Substitutions in a minibinder against a DUF2116 Zn-ribbon protein

The target was a DUF2116 family Zn-ribbon domain-containing protein from Bacteroidota.

Target sequence: MDRKCRECDRVVFGRVDKIFCSDECRNAYNNARERERKHETIEIDRILKKNLRILKELTAGGYKRVAQETLSSMGFDFRYITSVKFSKGGKILMQCYNYSYVNSSKGIVYIREKNN

Starting binder: QSLFEYVLRFIAAIAKKEGDFEIKARILLDWSGDQFKVGRKIQQLAERIERNDIPASTAVDEFEELVEEADFSPAERESLEEIIRQAREFLAQ

Computed backbone of the complex, before any changes:
């Protein structure tokens, strides 16, 4: 049975449950996994803060209705939010920190700052 | 239609049945588009909730099984698991 180390891809000898050829490879694999996780979290936070900045700028300028294309051109990423409110009437309210918005089917986004 | 939109509609179906609530999740929102089968299954769960064919708690259990079967990134899985936890907390009220 030709088993390969998950980190270095060299043949692993020994017991059938051995996944890594050494403790160094196991540690490197686990450390790389942890770095990937941290990178994803940092990237998500960066995107959310950019979205927040865009919403702040628009509302400070007095805009409550904005074309979806305008938000996209400013770099807003609709895939990233911090919370969602769901109503019994079927309304879905997207939230990015202290700002709320609703996407309409007509390409208009309604934005407001939360009072709370 | 993205997988995120299927998840939102699933949770919205629970809210239509059980009442207003809020999911607080600081993470991911759109997942790789190669999970179309999972999205279809999520949509079917939402439809069953709306038809009163299945209790909301059972639907959340089935949703969790779909999430466990699918190949999500660690960040995606963390977000989905937190959504499930909050949905269960709401239903236990």
């Amino acid at each position: 049975m030709d088993r390969k180390c998950r980190e270095c891809d060299r043949v692993v000898f020994g017991r059938v449950d051995k996944i890594f050829c050494s403790d160094e490879c196991r540690n490197a694999y686990n450390n790389a996994r942890e770095r990937e996780r941290k990178h994803e979290t940092i990237e998500i936070d960066r995107i959310l803060k950019k979205n927040l900045r865009i919403l702040k700028e628009l509302t400070a300028g007095g805009y409550k209705r904005v074309a979806q294309e305008t938000l996209s051109s400013m770099g807003f990423d609709f895939r990233y939010i911090t919370s969602v409110k769901f109503s019994k009437g079927g309304k879905i309210l997207m939230q990015c920190y202290n700002y709320s918005y609703v996407n309409s089917s007509k390409g208009i986004v309604y934005i407001r700052e939360k009072n709370n | 239609q993205s997988l995120f939109e299927y998840v939102l509609r699933f949770i919205a179906a629970i809210a239509k049945k059980e009442g207003d609530f809020e999911i607080k999740a600081r993470i991911l929102l759109d997942w790789s588009g190669d999970q179309f089968k999972v999205g279809r299954k999520i949509q079917q769960l939402a439809e069953r909730i709306e038809r009163n064919d299945i209790p909301a708690s059972t639907a959340v259990d089935e949703f969790e099984e779909l999430v466990e079967e699918a190949d999500f990134s660690p960040a995606e899985r963390e977000s989905l698991e937190e959504i499930i936890r909050q949905a269960r907390e709401f239903l236990a009220q």

All structures and binding changes here were computed by a model that scored predicted interfaces, and none was measured.

The first mutant combined F21H, R26E and L29V and was predicted to be very damaging relative to the starting binder, the initial baseline. H21 kept the binder strand's backbone hydrogen bond to target F86, and in the following loop E26 settled against target I44 and L48. A carboxylate beside those hydrophobic residues may have been costly, but the contacts did not clearly explain so large a drop.

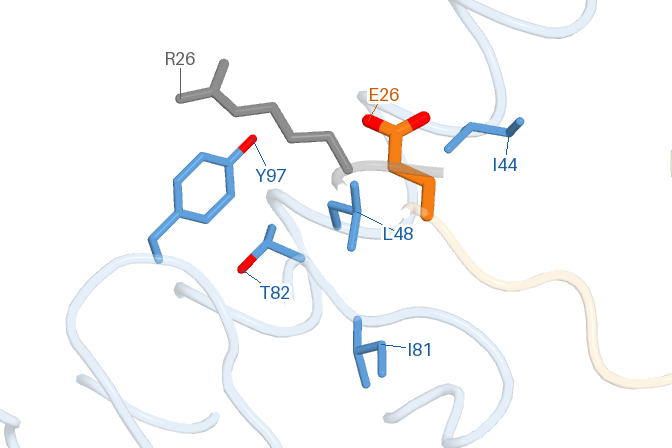
R26E near target I44 and L48, with the old side chain gray, the new one orange and target residues blue. In every panel, a dashed line is a polar contact in that particular model; the text goes by what most predictions agree on, which may be fewer bonds.

A15D, K17W and D30E together were predicted to impair binding. In helix 1, A15 had rested on target F86, a contact that aspartate, a poor partner for an aromatic face, did not keep. E30 preserved the loop's charge but lost the salt bridge to target R79.

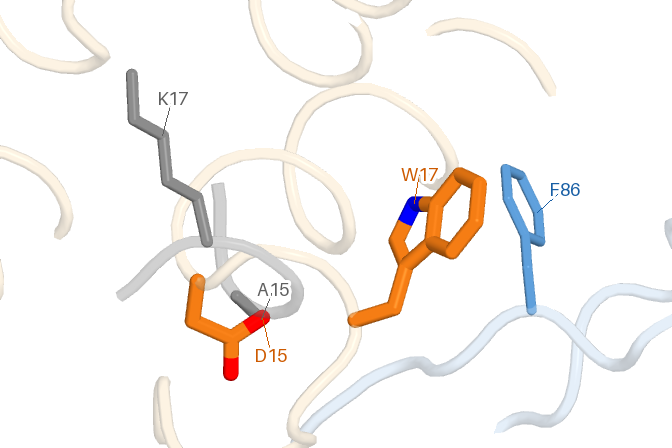
A15D and K17W near target F86, with the old binder laid onto the new pose.

For K16M, F21M, E22N and I23T, the predicted effect was strongly negative. The binder could no longer be placed reliably. In the baseline strand, E22 had hydrogen-bonded to target S83 and Q95 while I23 lay against target F86, so shortening one and making the other polar may have undermined strand pairing.

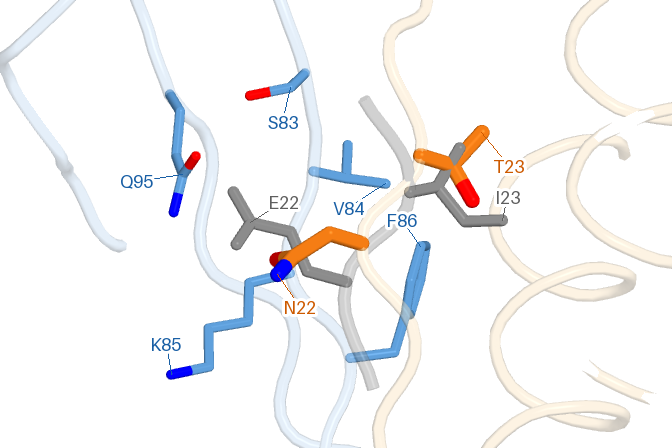
E22N and I23T with target S83, V84, K85, F86 and Q95.

A12N, A25G and D71P were predicted to be tolerated, but were not kept. N12 retained alanine's contacts with target F86 and I92 and added a hydrogen bond to the target G90 backbone. Binder I27 and L29 also gained backbone bonds to target I81 and R79, without net benefit.

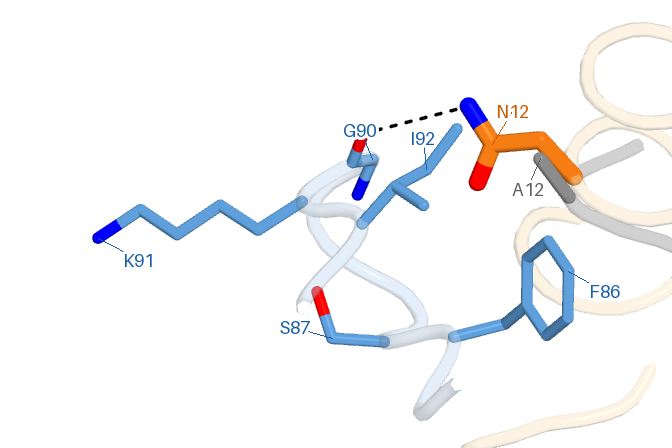
A12N with target F86, G90 and I92.

A mutant carrying A15R, A25G, I27L and P74I was far inferior by the score, and its docking was uncertain. Since A25G had just been tolerated, a plausible suspect was the long, charged arginine where binder A15 had met target F86.

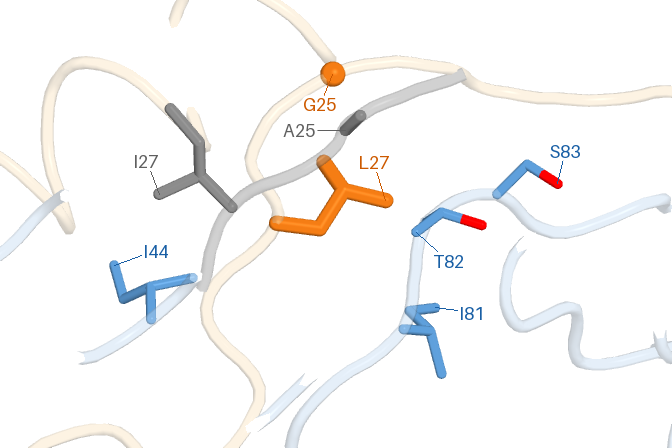
I27L and A25G near target I81, T82 and S83, laid onto the baseline pose.

I11D, E22V and I23F were predicted to impair binding severely, leaving no trustworthy complex. Binder I11 and I23 had both touched target F86, so charge at one and extra bulk at the other may have disrupted that cluster. Valine also could not make the side-chain hydrogen bonds of binder E22.

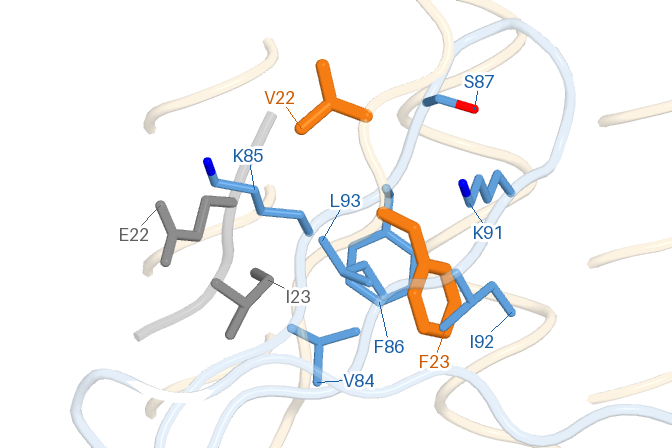
E22V and I23F near target V84, K85 and F86, laid onto the baseline pose.

I11A, A12L and A25G were predicted to be advantageous and became the new baseline. A11 still touched target F86, while the larger L12 covered target G90 as well as F86 and I92. Binder F21 gained contact with target F86, and binder I27 formed a backbone bond to target I81. Fuller hydrophobic packing and a more flexible loop may both have helped, though no substitution was tested alone.

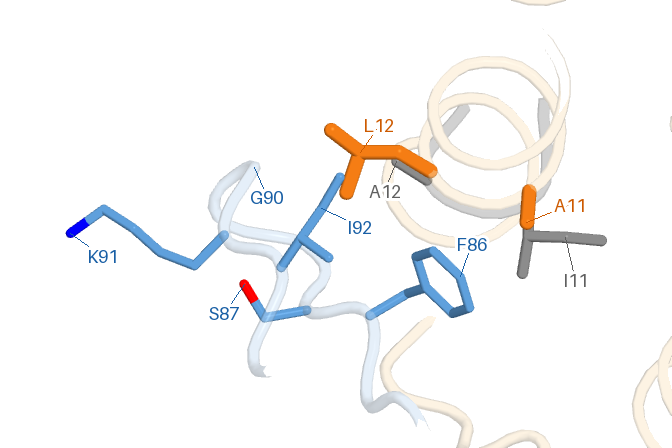
A12L and I11A with target F86, G90 and I92.

On that background, L8I, L12N, K16N and K24L had a strongly negative predicted effect, with no dependable binding geometry. Binder L8 and L12 had together covered target F86, I92 and M94, and that nonpolar cover probably suffered. Asparagine at 12 had been tolerated earlier, however, so it could not simply take the blame.

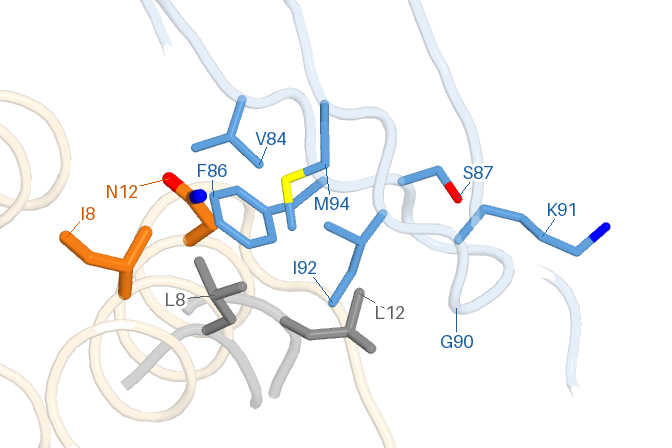
L12N and L8I near target F86, I92 and M94, laid onto the baseline pose.

L8R, A11K and D30W were predicted to be highly damaging. The new contacts could not be assigned reliably, but two positive charges had replaced nonpolar groups facing target F86, where burying them would likely be expensive. Tryptophan also removed the charge that had paired with target R79.

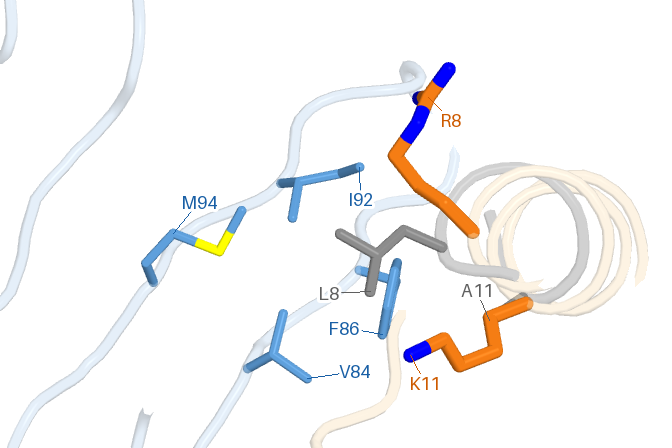
L8R and A11K with target V84, F86, I92 and M94.

In helix 4, P74D, A75V and E78D left the score essentially level. None of the three positions had held a steady target contact in the baseline. V75 now reached target E40, while binder D30 lost its salt bridge to target R79.

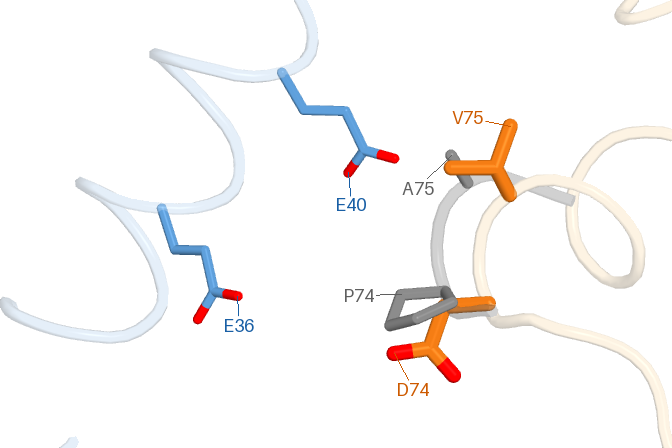
P74D and A75V near target E36 and E40.

A11G, G19D and I27L were predicted to be tolerated. Without its methyl group, binder position 11 only grazed target F86, whereas L27 preserved both the packing and the backbone bond with target I81. Either aliphatic shape apparently fitted there.

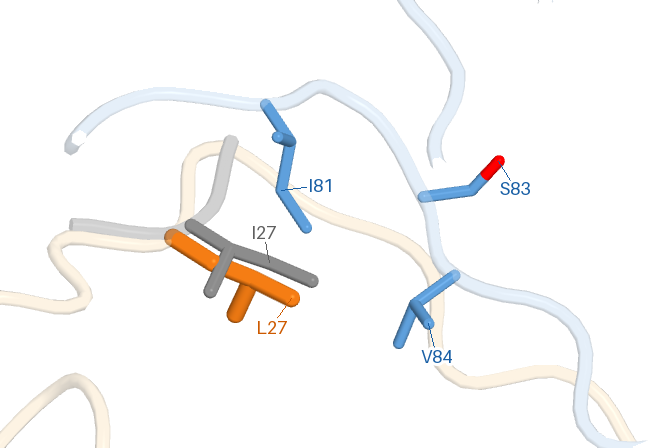
I27L with target I81, S83 and V84.

The predicted effect of R26W, L28Y and P74K was neutral. Binder R26 had lain along target T41, I44 and L48 and formed a salt bridge with target D45. Tryptophan kept only the hydrophobic partners, I44 and L48, and binder Y28 met target Y80 as leucine had.

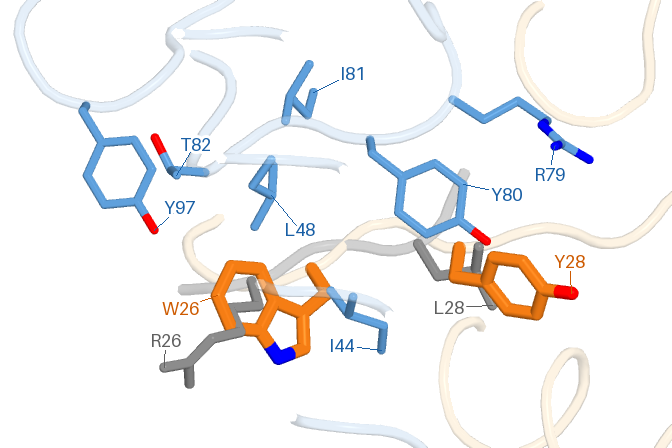
R26W and L28Y with target I44, L48 and Y80.

R26A, K41R and E64D also scored about like the baseline. Alanine gave up nearly all of the arginine's contacts, and the other two positions, in helices 2 and 3, did not engage the target. The salt bridge to target D45 therefore seemed dispensable.

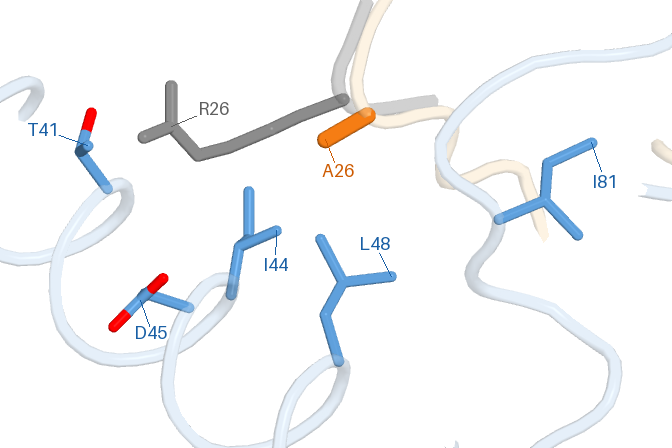
R26A near target T41, I44, D45 and L48.

F4N, F21L and D30S made little predicted difference. Binder F4 had only brushed target M94, and L21 maintained the backbone bond and side-chain contact with target F86. S30 stayed against target R79 without a salt bridge, suggesting that this charge pair was optional too.

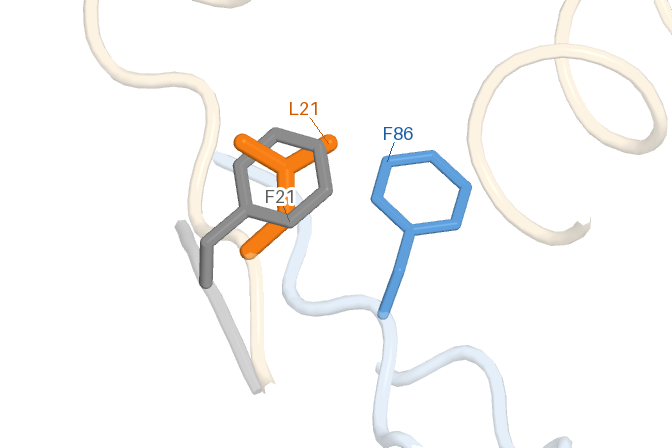
F21L beside target F86.

The mutant with I14V, A75I and E78D was predicted to be tolerated. From previously unengaged positions in helix 4, I75 reached target E40 and I44, and D78 formed a salt bridge with target R37. These additions were not enough to displace the baseline.

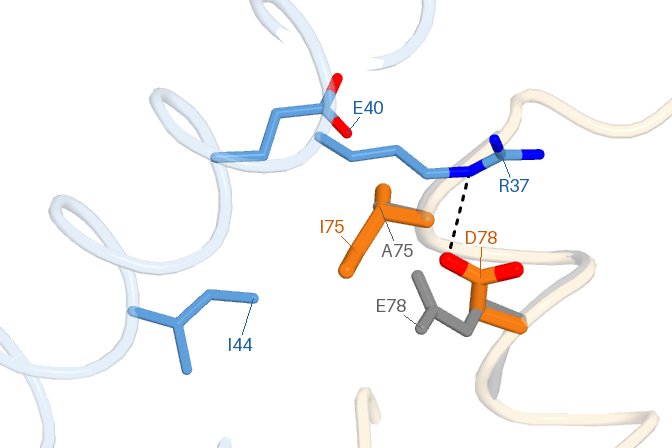
A75I and E78D with target R37, E40 and I44.

L8V, K16E, P74F and E78S were neither superior nor inferior by the score. V8 held on to target F86 while trading target M94 for I92, E16 shifted from target G90 to K88 and G89, and F74 met target R37 and E40. Lost contacts at binder R26 and D30 may have offset any gains.

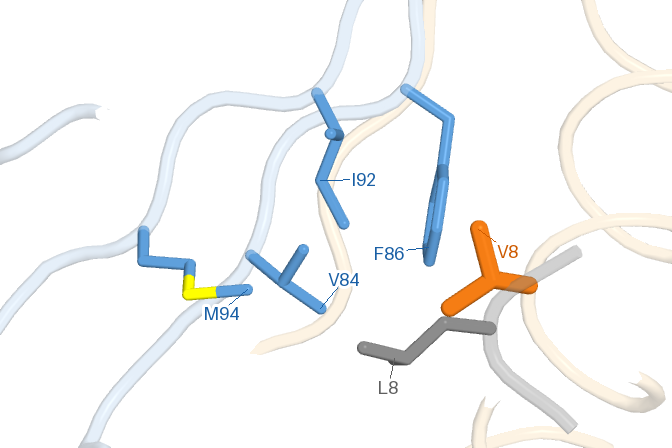
L8V with target V84, F86, I92 and M94.

With S2N, P74D and E78D, predicted binding was about unchanged. Binder positions 2 and 74 stayed out of steady contact. D78 again paired with target R37, which by itself appeared to offer little.

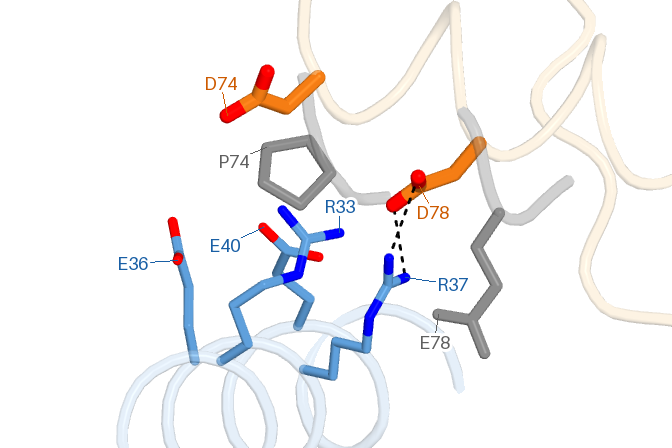
E78D and P74D near target R33, E36, R37 and E40.

L3A, F63L, A75R and E78D were predicted to improve binding, and all were carried forward. Where alanine had made no lasting contact, R75 formed salt bridges with target E40 and E43 and a hydrogen bond to target Y80. D78 paired with target R33 and R37, despite lying near the like charge of target E40. Earlier mutants with E78D had been neutral, which pointed toward R75 or the two together. Binder A3 and L63 made no steady target contact, but indirect effects could not be excluded.

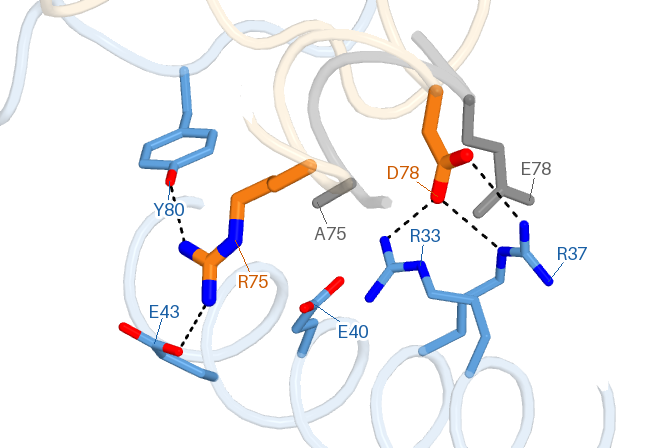
A75R and E78D with target R33, R37, E40, E43 and Y80.

Against this baseline, G25W, R26Q, I27V and L29F were predicted to be tolerated and were not adopted. W25 kept the backbone bond to target T82, while the bonds to target I81 and R79 passed from binder positions 27 and 29 to 26 and 28. F29 lost contact, but the loop apparently compensated by shifting register.

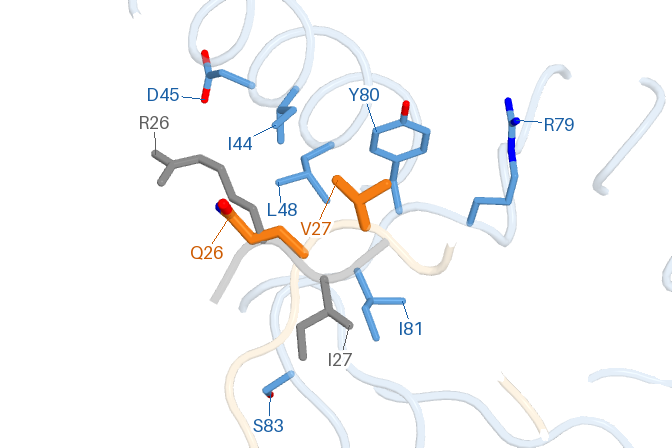
R26Q and I27V near target I44, D45, Y80 and I81.

The best design overall carried L3A, I11A, A12L, A25G, F63L, A75R and E78D. It was superior to the start by the score and had a confidently predicted interface.

Final binder: QSAFEYVLRFALAIAKKEGDFEIKGRILLDWSGDQFKVGRKIQQLAERIERNDIPASTAVDELEELVEEADFSPRERDSLEEIIRQAREFLAQ

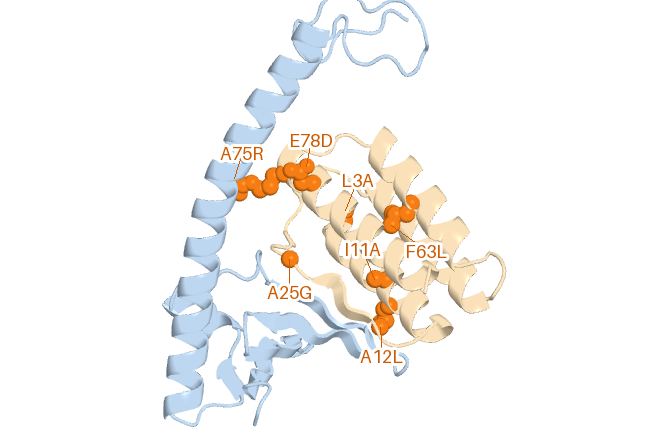
The final complex, with the target pale blue, the binder pale orange and the substituted side chains as orange spheres.

The predictions favored a nonpolar surface around target F86 and I92: an aliphatic residue at binder position 8, leucine at 12, alanine at 11 and 15, and hydrophobic residues at 21 and 23. They also favored backbone pairing from binder 21, 23 and 25 to target F86, V84 and T82, with binder E22 hydrogen-bonding to target S83 and Q95. In helix 4, the preferred arrangement was complementary charge, with R75 facing target E40 and E43, and D78 facing target R33 and R37.

The binder loop from 25 to 30 accepted varied side chains, and its salt bridges appeared expendable. The changes to avoid, judged only from combined substitutions, were charges at binder positions 8, 11 or 15 and replacing E22 and I23 together, since every such mutant was predicted to impair binding.